# Fitting a minibinder to caspase-3

An exposed β-strand poses two chemical problems at once. Its backbone amides and carbonyls need hydrogen-bond partners, while any oily side chains around it need shelter from water. The site considered here on caspase-3, a protease that helps carry out apoptosis, combines such a strand with nearby helices and loops.

The target sequence is: LENTENGICKTTEEMDWNSSKSEASDPYRYKMDYPCIGTCVVINNKNFHQKTGMGTRNGTDVDAASVANTFKKLGYKVKILNDQTVAQMKKLLLDASKEDHKKNASFVCVMLSHGDEGVIYGTDGCEKFDTLVQCFKGNHCKGLVGKPKLFFIQVSSLWQSTAPGSYRRCVRCWSATVGSWI

The starting design is a 67-residue minibinder: MSIDITVELRDNEDGEPELVSRINGREFIIPANGEISVRVPDRNIRIIADFDDEGDPATVFVFIEEP

Computed backbone of the complex, before any changes:
Amino acid sequence: LENTENGICKTTEEMDWNSSKSEASDPYRYKMDYPCIGTCVVINNKNFHQKTGMGTRNGTDVDAASVANTFKKLGYKVKILNDQTVAQMKKLLLDASKEDHKKNASFVCVMLSHGDEGVIYGTDGCEKFDTLVQCFKGNHCKGLVGKPKLFFIQVSSLWQSTAPGSYRRCVRCWSATVGSWI
Amino acid sequence: MSIDITVELRDNEDGEPELVSRINGREFIIPANGEISVRVPDRNIRIIADFDDEGDPATVFVFIEEP
Repeated sequence: LENTENGICKTTEEMDWNSSKSEASDPYRYKMDYPCIGTCVVINNKNFHQKTGMGTRNGTDVDAASVANTFKKLGYKVKILNDQTVAQMKKLLLDASKEDHKKNASFVCVMLSHGDEGVIYGTDGCEKFDTLVQCFKGNHCKGLVGKPKLFFIQVSSLWQSTAPGSYRRCVRCWSATVGSWI
Repeated sequence: MSIDITVELRDNEDGEPELVSRINGREFIIPANGEISVRVPDRNIRIIADFDDEGDPATVFVFIEEP
């Protein structure tokens, strides 16, 4: 399921999606008076190629929808990408890092997949998490320097494909807010 | 069951920035460039506050891991 709606952006009108007041003389706090709160990319991996040995992540579509709704309510422009290969995840994250973030206050990425120590699965294999997010760090993504970059990673263990079970019973979606910077 | 996680930036008593996270109503404080790990039912939550950059970097990683 893909949703490419426009996020909520403030124009030149004084529309405040964040009720917290930003103090111009406070260099140690995030600046949240940008016109747009930002974009939220949701990678929702449910079905995995047999060669990976990873089982279907039943329930992940519900989690993805709940996460997307949470971030939409916060004002994010949400995009959901389903069943992404390693190459597709690399490309979409690189492309997101190269977007024009000048008017965005923040960036969010939610990854729902299988994983293991330091790695996350695409549908066809795995990749180091650090490699996937490198393009957002520091001067690699100038438009987001000094802005919050939130990565929420929910992973299920390697043994999910061989042991159906209560351990995969995901809690319903979690909620998070970037707009609570004080 | 859902997990409610919030993150907020505030100054501590010494005037230094810290990341404050509430996880299912409990408050946890993560110092700049620090990390916490919290066990809740059915999950381990790790929060990493990466403030170490040459600007005002604020990369926050929230890992929600099955036990």

All structures and binding effects here are computed, and none has been measured. Each candidate is made from the working design, the best one so far, and compared with it.

At the start, the binder's sixth strand, residues 58 to 65, pairs its backbone with target Lys149 through Val155. Its first strand runs beside the target loop that carries Ser175 and Trp181.

1. Would Glu8→Gln/Phe63→Asp make the binder hold on more firmly? No, the predicted hold is far weaker, and the starting design stays. Originally, Glu8 rests against target Ser180, and Phe63 against target Phe129 and Ile153. The candidate cannot be placed reliably, so its contacts are unknown. Putting a charge where an aromatic ring meets oily side chains is probably costly, although the two mutations are not tested apart.

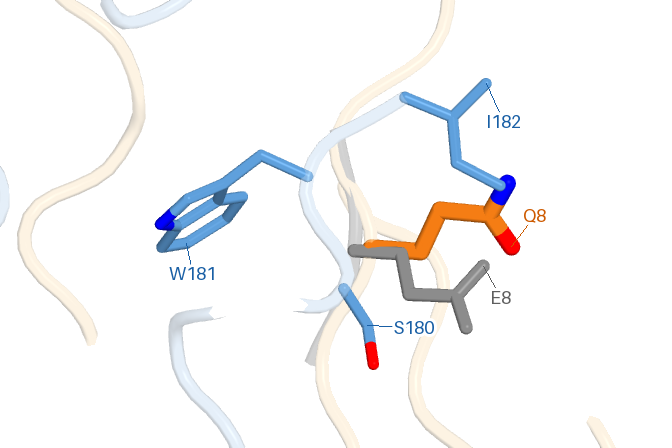
Glu8→Gln, laid onto the earlier pose, with the old side chain gray, the new one orange, and target Ser180, Trp181 and Ile182 blue. In every panel, a dashed line is a polar contact in that particular model; some don't hold up in repeat predictions, and the text doesn't count them.

2. Thr6→Glu/Leu9→Ile/Asp11→Leu: keep or toss? Keep; predicted binding improves, and this becomes the working design. Along the first strand, positions 6 and 9 retain their respective target partners, Thr177 and Trp181. Leu11 brushes target Ile182, whereas Asp11 has no steady contact. An oily neighbour may suit that isoleucine better than a carboxylate does, but the binder also shifts, and the credit belongs to the set.

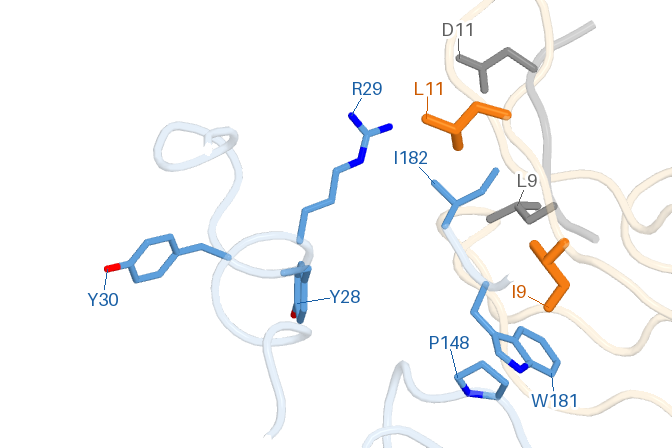
Leu9→Ile/Asp11→Leu with target Tyr30, Pro148, Trp181 and Ile182.

3. After Gly15→Ala/Phe63→Leu, does binding go down? Yes, it is predicted to fall, so neither mutation stays. Position 15, in the second strand, has no lasting target contact in either form. Leu63 still meets target Phe129 and Ile153, though it may cover them less well than a flat ring. As the binder shifts, its Glu66 gains a backbone hydrogen bond to target Val155, but its Glu65 approaches target Glu117, a potentially repulsive pairing.

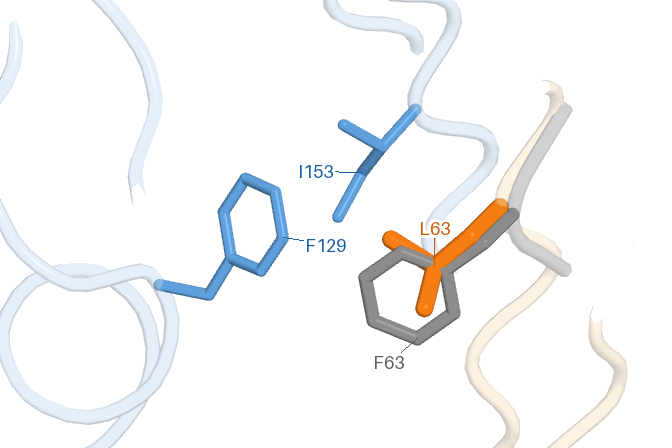
Phe63→Leu beside target Phe129 and Ile153.

4. With Leu11→Lys/Glu66→Leu, would the grip be tighter? No, the modelled grip loosens, and the pair is dropped. Position 11 trades its light touch on target Ile182 for contact with target Tyr28. Position 66, just past the sixth strand, leaves target Ser156 to lie against target Cys170 and bond with the backbone of target Val155. The pose moves, and these reasonable-looking contacts do not explain the loss.

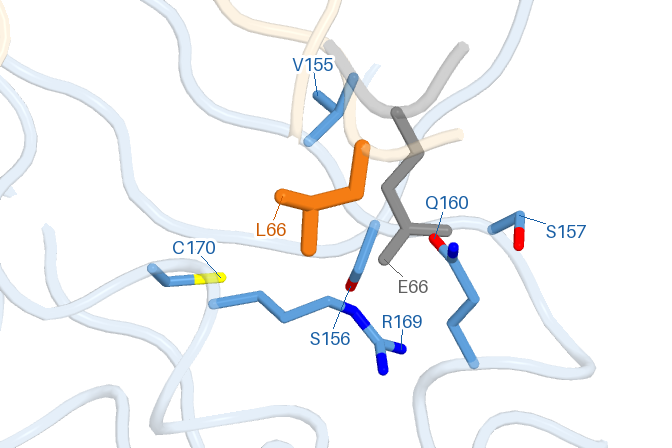
Glu66→Leu near target Val155, Ser156, Arg169 and Cys170.

5. Is Ile5→Met/Glu6→Thr/Glu8→Gln one to keep? No, toss it; computed binding is much worse. Ile5 makes backbone hydrogen bonds to target Ser175 and Thr177, while Met5 only grazes the latter. Position 6 loses its contact with that threonine, and position 8 moves its faint touch from target Ser180 to Trp181. The first strand seems to slip along the target loop, a reminder that side-chain changes can disturb backbone pairing.

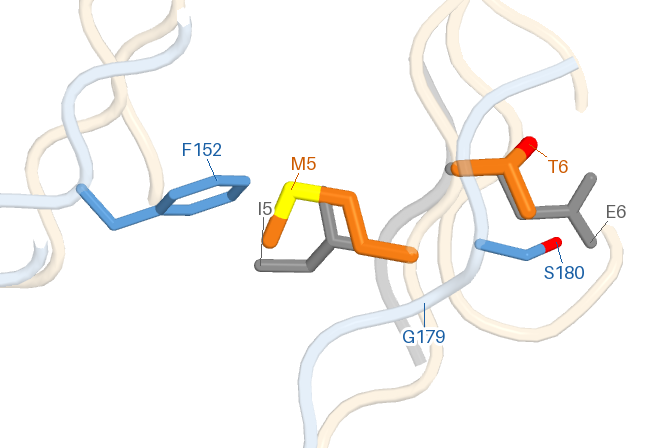
Ile5→Met/Glu6→Thr near target Phe152, Gly179 and Ser180, with the old binder laid onto the new pose.

6. Does binding drop with Phe63→Trp/Glu66→Ala? Yes, steeply in the prediction, and the working design stands. Trp63 keeps the phenylalanine's target partners, Phe129 and Ile153, and also reaches target Gly118 and Val155. Ala66 gives up target Ser156 and only skims Val155. The larger ring may nudge the binder out of position, or the shortened residue 66 may matter. Touching more residues does not guarantee a better fit.

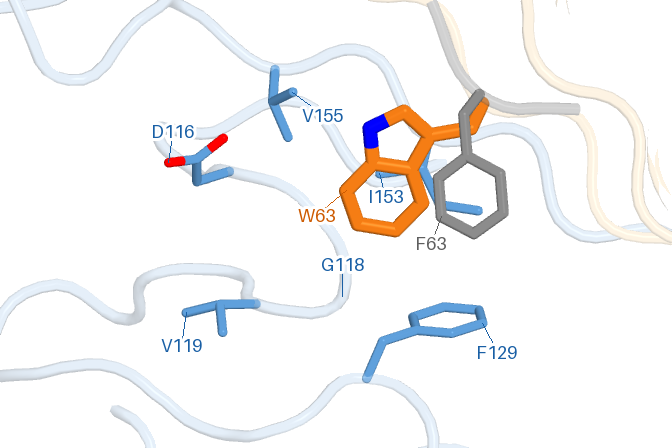
Phe63→Trp among target Gly118, Phe129, Ile153 and Val155.

7. If the binder carried Ile5→Ala/Leu11→Gln/Pro57→Gly, would it hold more firmly? No, it is expected to hold far less firmly, and the candidate is discarded. In the working design, Ile5 pairs with the backbone of target Ser175 and Thr177, Leu11 brushes target Ile182, and Pro57 lightly meets target Lys147 and Pro148. No dependable arrangement emerges after mutation. Lost hydrophobic bulk and a floppier loop are both plausible causes.

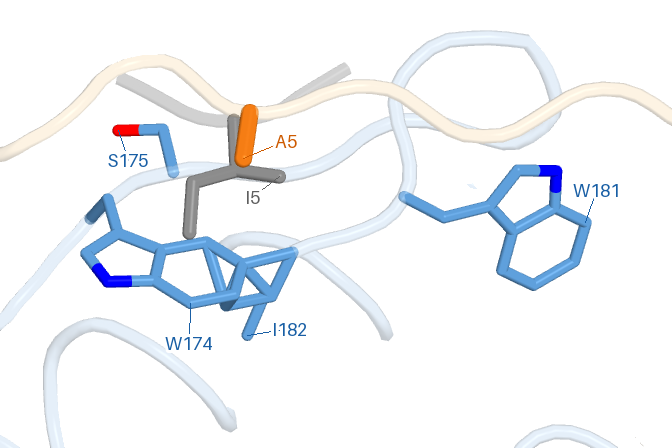
Ile5→Ala with target Trp174, Ser175, Trp181 and Ile182.

8. Glu8→Asp/Arg10→Lys/Ile64→Ala: take it or leave it? Leave it; predicted binding worsens greatly. Asp8 spreads the glutamate's faint contact with target Ser180 over more of that loop, while Lys10 loses the arginine's contact with target Ile182. Ala64 retains the backbone bonds to target Ile153 and Val155 and still meets target Gln154 and Trp174, but a lone methyl probably covers them poorly. The binder also shifts, and its Glu66 leaves target Ser156.

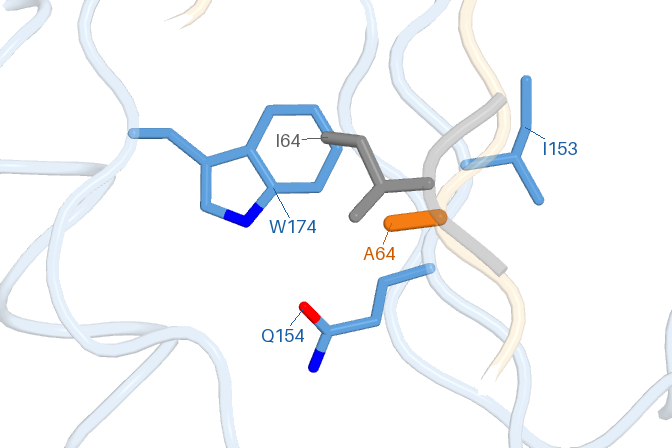
Ile64→Ala beside target Ile153, Gln154 and Trp174.

9. Does Ile3→Ala/Ile64→Arg weaken binding? Yes, computed binding falls sharply, so both are set aside. Position 3 loses its backbone bond to target Ser175 and turns up against target Ile182. Arg64 preserves the strand pairing and adds hydrogen bonds to target Gln154 and the backbone of target Trp181, but abandons target Trp174. The binder adopts a different pose, so those new bonds may come at the expense of the wider fit.

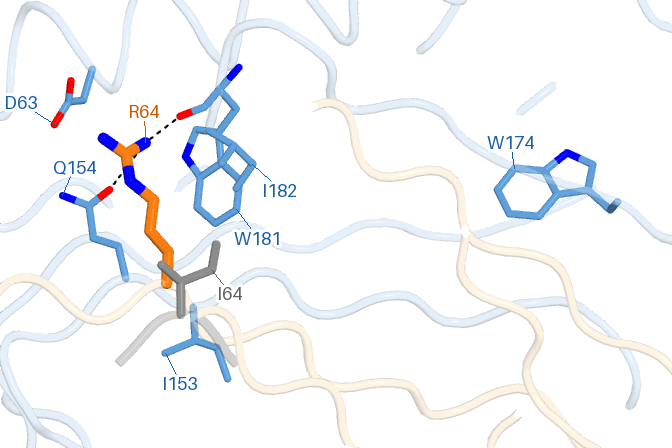
Ile64→Arg with target Gln154, Trp174, Trp181 and Ile182.

10. Would Met1→Leu/Leu11→Val give a firmer hold? No, the predicted hold is about the same, and the working design is unchanged. The binder's first residue moves its glancing contact from target Arg172 and Cys173 to Cys170. Val11 settles against target Ile182 more fully than leucine does, as the pose shifts. Both swaps conserve oily character at the interface's margins, which may be why they are tolerated.

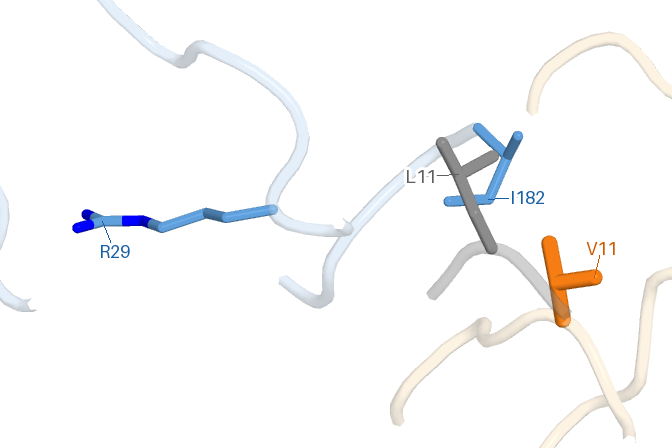
Leu11→Val near target Arg29 and Ile182.

11. Ile9→Leu/Ser37→Val: keep or toss? Toss; modelled binding is far worse. Ile9 lies against target Trp181, whereas Leu9 only grazes target Arg29. In the fourth strand, position 37 goes from no steady contact to a backbone bond with target Ile8, outside the main site. Both changes accompany a displaced binder. Leu9 does reach target Trp181 in the starting design, so leucine alone may not be the explanation.

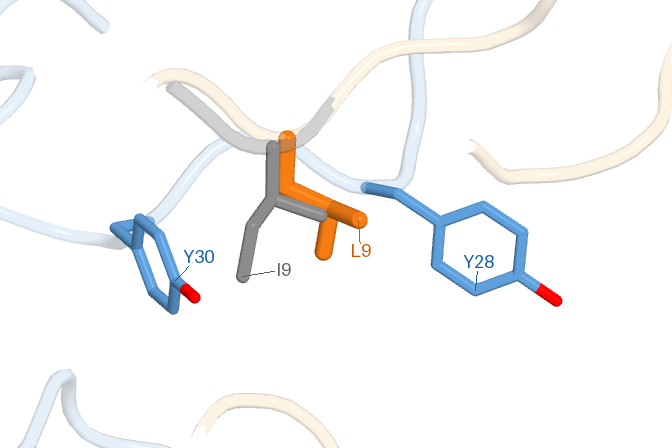
Ile9→Leu near target Tyr28 and Tyr30, with the old binder laid onto the new pose.

12. After Glu54→Trp/Ile64→Asn, does binding decline? Yes, the predicted decline is large, and neither is retained. Trp54 reaches target Gly138 from a loop position that previously has no stable contact. Asn64 keeps the backbone pairing and the contacts with target Gln154 and Trp174, adding a hydrogen bond to that glutamine. In the shifted pose, binder Glu66 also bonds to target Val155. These gains do not explain the result, though a polar amide may suit the target's tryptophan less well than isoleucine does.

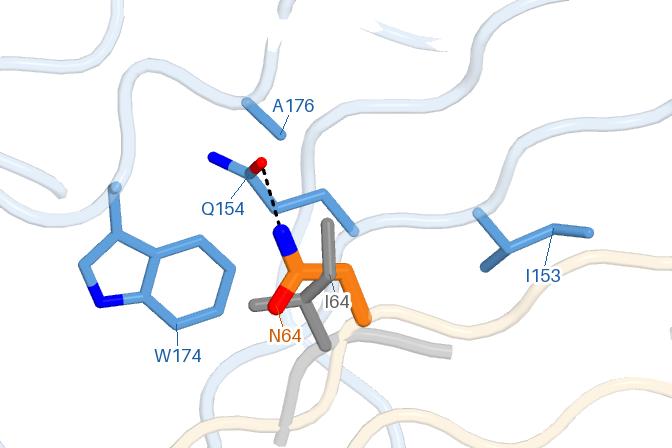
Ile64→Asn among target Ile153, Gln154, Trp174 and Ala176.

13. Would the binder hold more tightly with Asp4→Glu/Val60→Ala? Yes, the computed hold is tighter, and both join the working design. Locally, contacts shrink: Glu4 loses the aspartate's hydrogen bond to target Ser175 and just brushes target Cys173, while Ala60 keeps its backbone bonds but no longer reaches target Leu150. The benefit may come from the binder resettling. Its Val7 now meets target Phe152, and its Asp56 rests on target Val145 and forms a salt bridge with target Lys149.

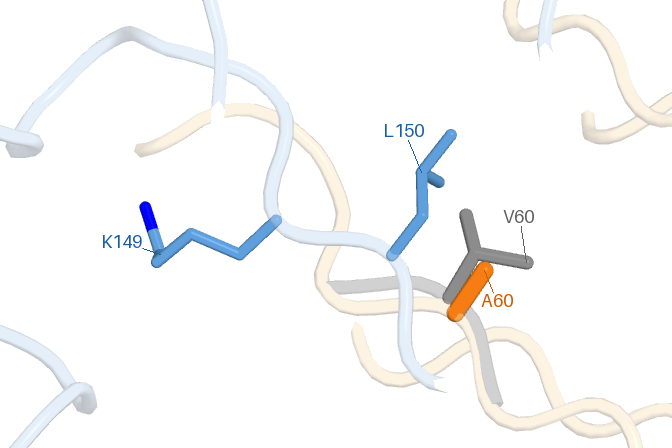
Val60→Ala beside target Lys149 and Leu150.

14. Should Ile3→Leu/Phe63→Leu stay or go? It goes; predicted binding worsens. Leu3 replaces a light touch on target Cys173 with a backbone bond to target Ser175. Leu63 keeps target Phe129 but loses Ile153, again suggesting that leucine is too small here. Elsewhere, binder Arg46 gains a salt bridge to target Glu117, but binder Glu65 nears the same negative charge, and binder Asp56 loses contacts with target Val145 and Gly146.

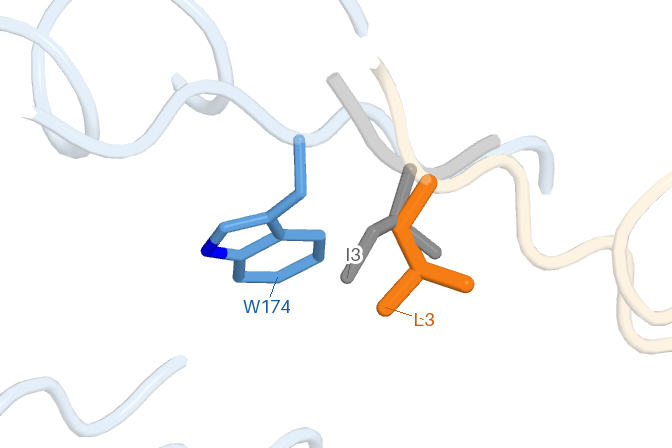
Ile3→Leu near target Trp174.

15. Does binding go down after Arg43→Tyr/Pro57→Asp? No, it is predicted to rise, and both mutations carry forward. In the fifth strand, Arg43 skims target Arg168, a like charge, whereas Tyr43 lies against target Arg172 and hydrogen-bonds to it. Asp57 exchanges the proline's contacts with target Tyr30 and Gly146 through Pro148 for a hydrogen bond to the backbone of target Gly138. It also takes over the salt bridge to target Lys149 from binder Asp56, which now pairs backbones with target Gly146. Either mutation could suit these positively charged surroundings.

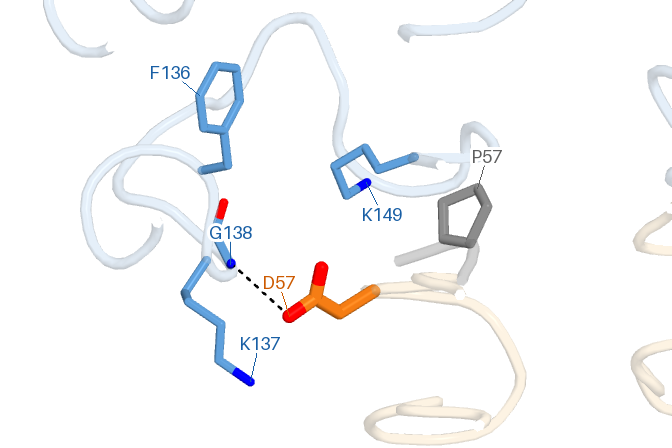
Pro57→Asp near target Lys137, Gly138 and Lys149, with the old binder laid onto the new pose.

16. Would Ser2→Glu/Val7→Leu strengthen the grip? No, the modelled grip is weaker, and the pair is dropped. Glu2 settles against target Arg172, which serine only brushes. Leu7 keeps target Phe152 and makes backbone bonds to target Thr177 and Gly179, but loses target Leu150. Binder Ile9 and Ala58 pick up target Tyr30, and binder Leu11 finds target Tyr28. The lost leucine contact might matter, but the contacts offer no clear explanation.

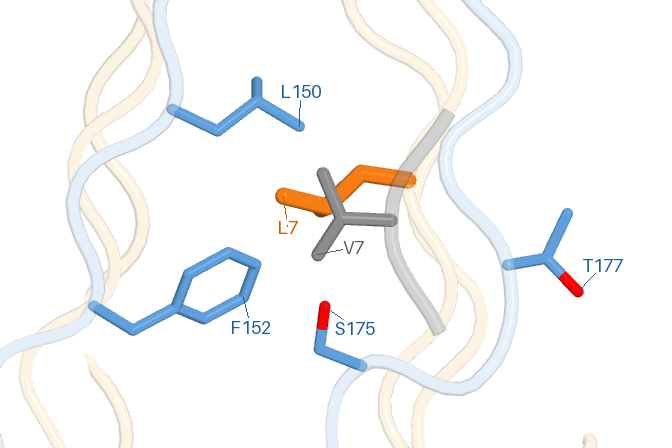
Val7→Leu with target Leu150, Phe152, Ser175 and Thr177.

17. Ala58→Ile/Ala60→Val: keep or toss? Keep; computed binding improves, making this the working design. Both positions preserve their backbone bonds to the target strand while adding side-chain contact. Ile58 reaches target Gly146 and Pro148, and the restored Val60 recovers target Leu150. Binder Ile9 also regains its fit against target Trp181. Branched side chains like these favor strands and probably fill space that alanine leaves open, though their separate contributions are unknown.

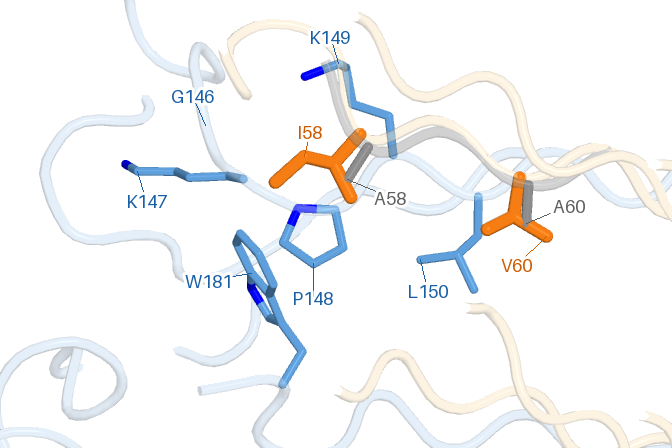
Ala58→Ile/Ala60→Val among target Gly146, Pro148, Leu150 and Trp181.

18. Does binding fall with Ile9→Phe/Ile58→Ala? Yes, it is predicted to fall a long way, and the working design stands. Phe9 keeps target Pro148 and meets Tyr30, but loses both the packing and the backbone bond with target Trp181. Ala58 likewise meets target Tyr30, giving up Gly146 and Pro148. Binder Asp56 and Val60 lose target Val145 and Leu150, respectively. A regained salt bridge from binder Asp57 to target Lys149 apparently cannot offset the disrupted hydrophobic cluster.

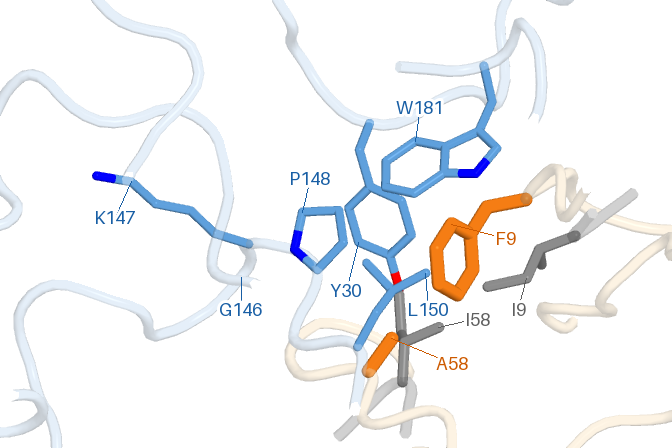
Ile9→Phe/Ile58→Ala with target Tyr30, Pro148, Leu150 and Trp181.

The best design overall is candidate 17, which has a confidently modelled interface and is predicted to bind far better than the start. It carries Asp4→Glu/Thr6→Glu/Leu9→Ile/Asp11→Leu/Arg43→Tyr/Pro57→Asp/Ala58→Ile, with position 60 back at its original valine.

Its sequence is: MSIEIEVEIRLNEDGEPELVSRINGREFIIPANGEISVRVPDYNIRIIADFDDEGDDITVFVFIEEP

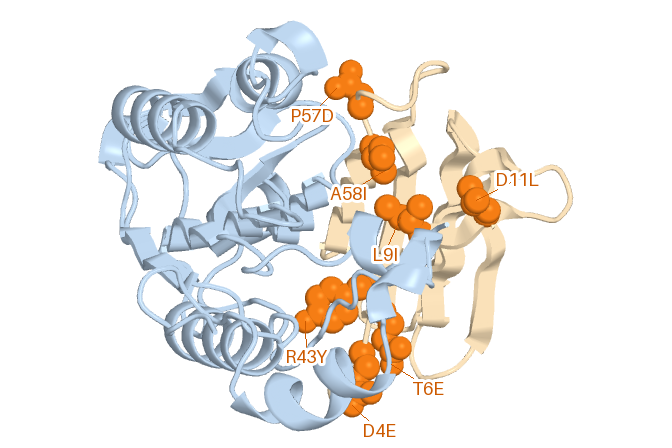
The final complex, with the target pale blue, the binder pale orange and side chains that differ from the start as orange spheres.

So what does this target want? The predictions favor a binder strand that pairs with target Lys149 through Val155 and covers the neighbouring surface with well-fitted hydrophobic side chains. Binder Ile58, Val60, Val62 and Ile64 supply backbone bonds and branched, oily bulk. On the strand's other face, Phe61 and Phe63 cover the patch around target Phe129.

The predictions also favor a first strand seated along the target loop, with Val7 bonded to target Thr177 and Ile9 against target Pro148 and Trp181. Binder position 11 accepts leucine or valine beside target Ile182. Polar residues fit at the rim, where binder Asp56 and Asp57 find target backbone partners, and the favored design has tyrosine at position 43.

Because mutations always arrive in groups, the warnings are inferences. Predicted binding suffers in every candidate that replaces Phe63, whether with aspartate, leucine or tryptophan, and in every one that replaces Ile64 with a small, charged or polar residue. Candidates that alter Ile5 or Ile9 also fare badly. Above all, the predictions favor preserving the paired strand and its oily core over adding a hydrogen bond or salt bridge at their expense.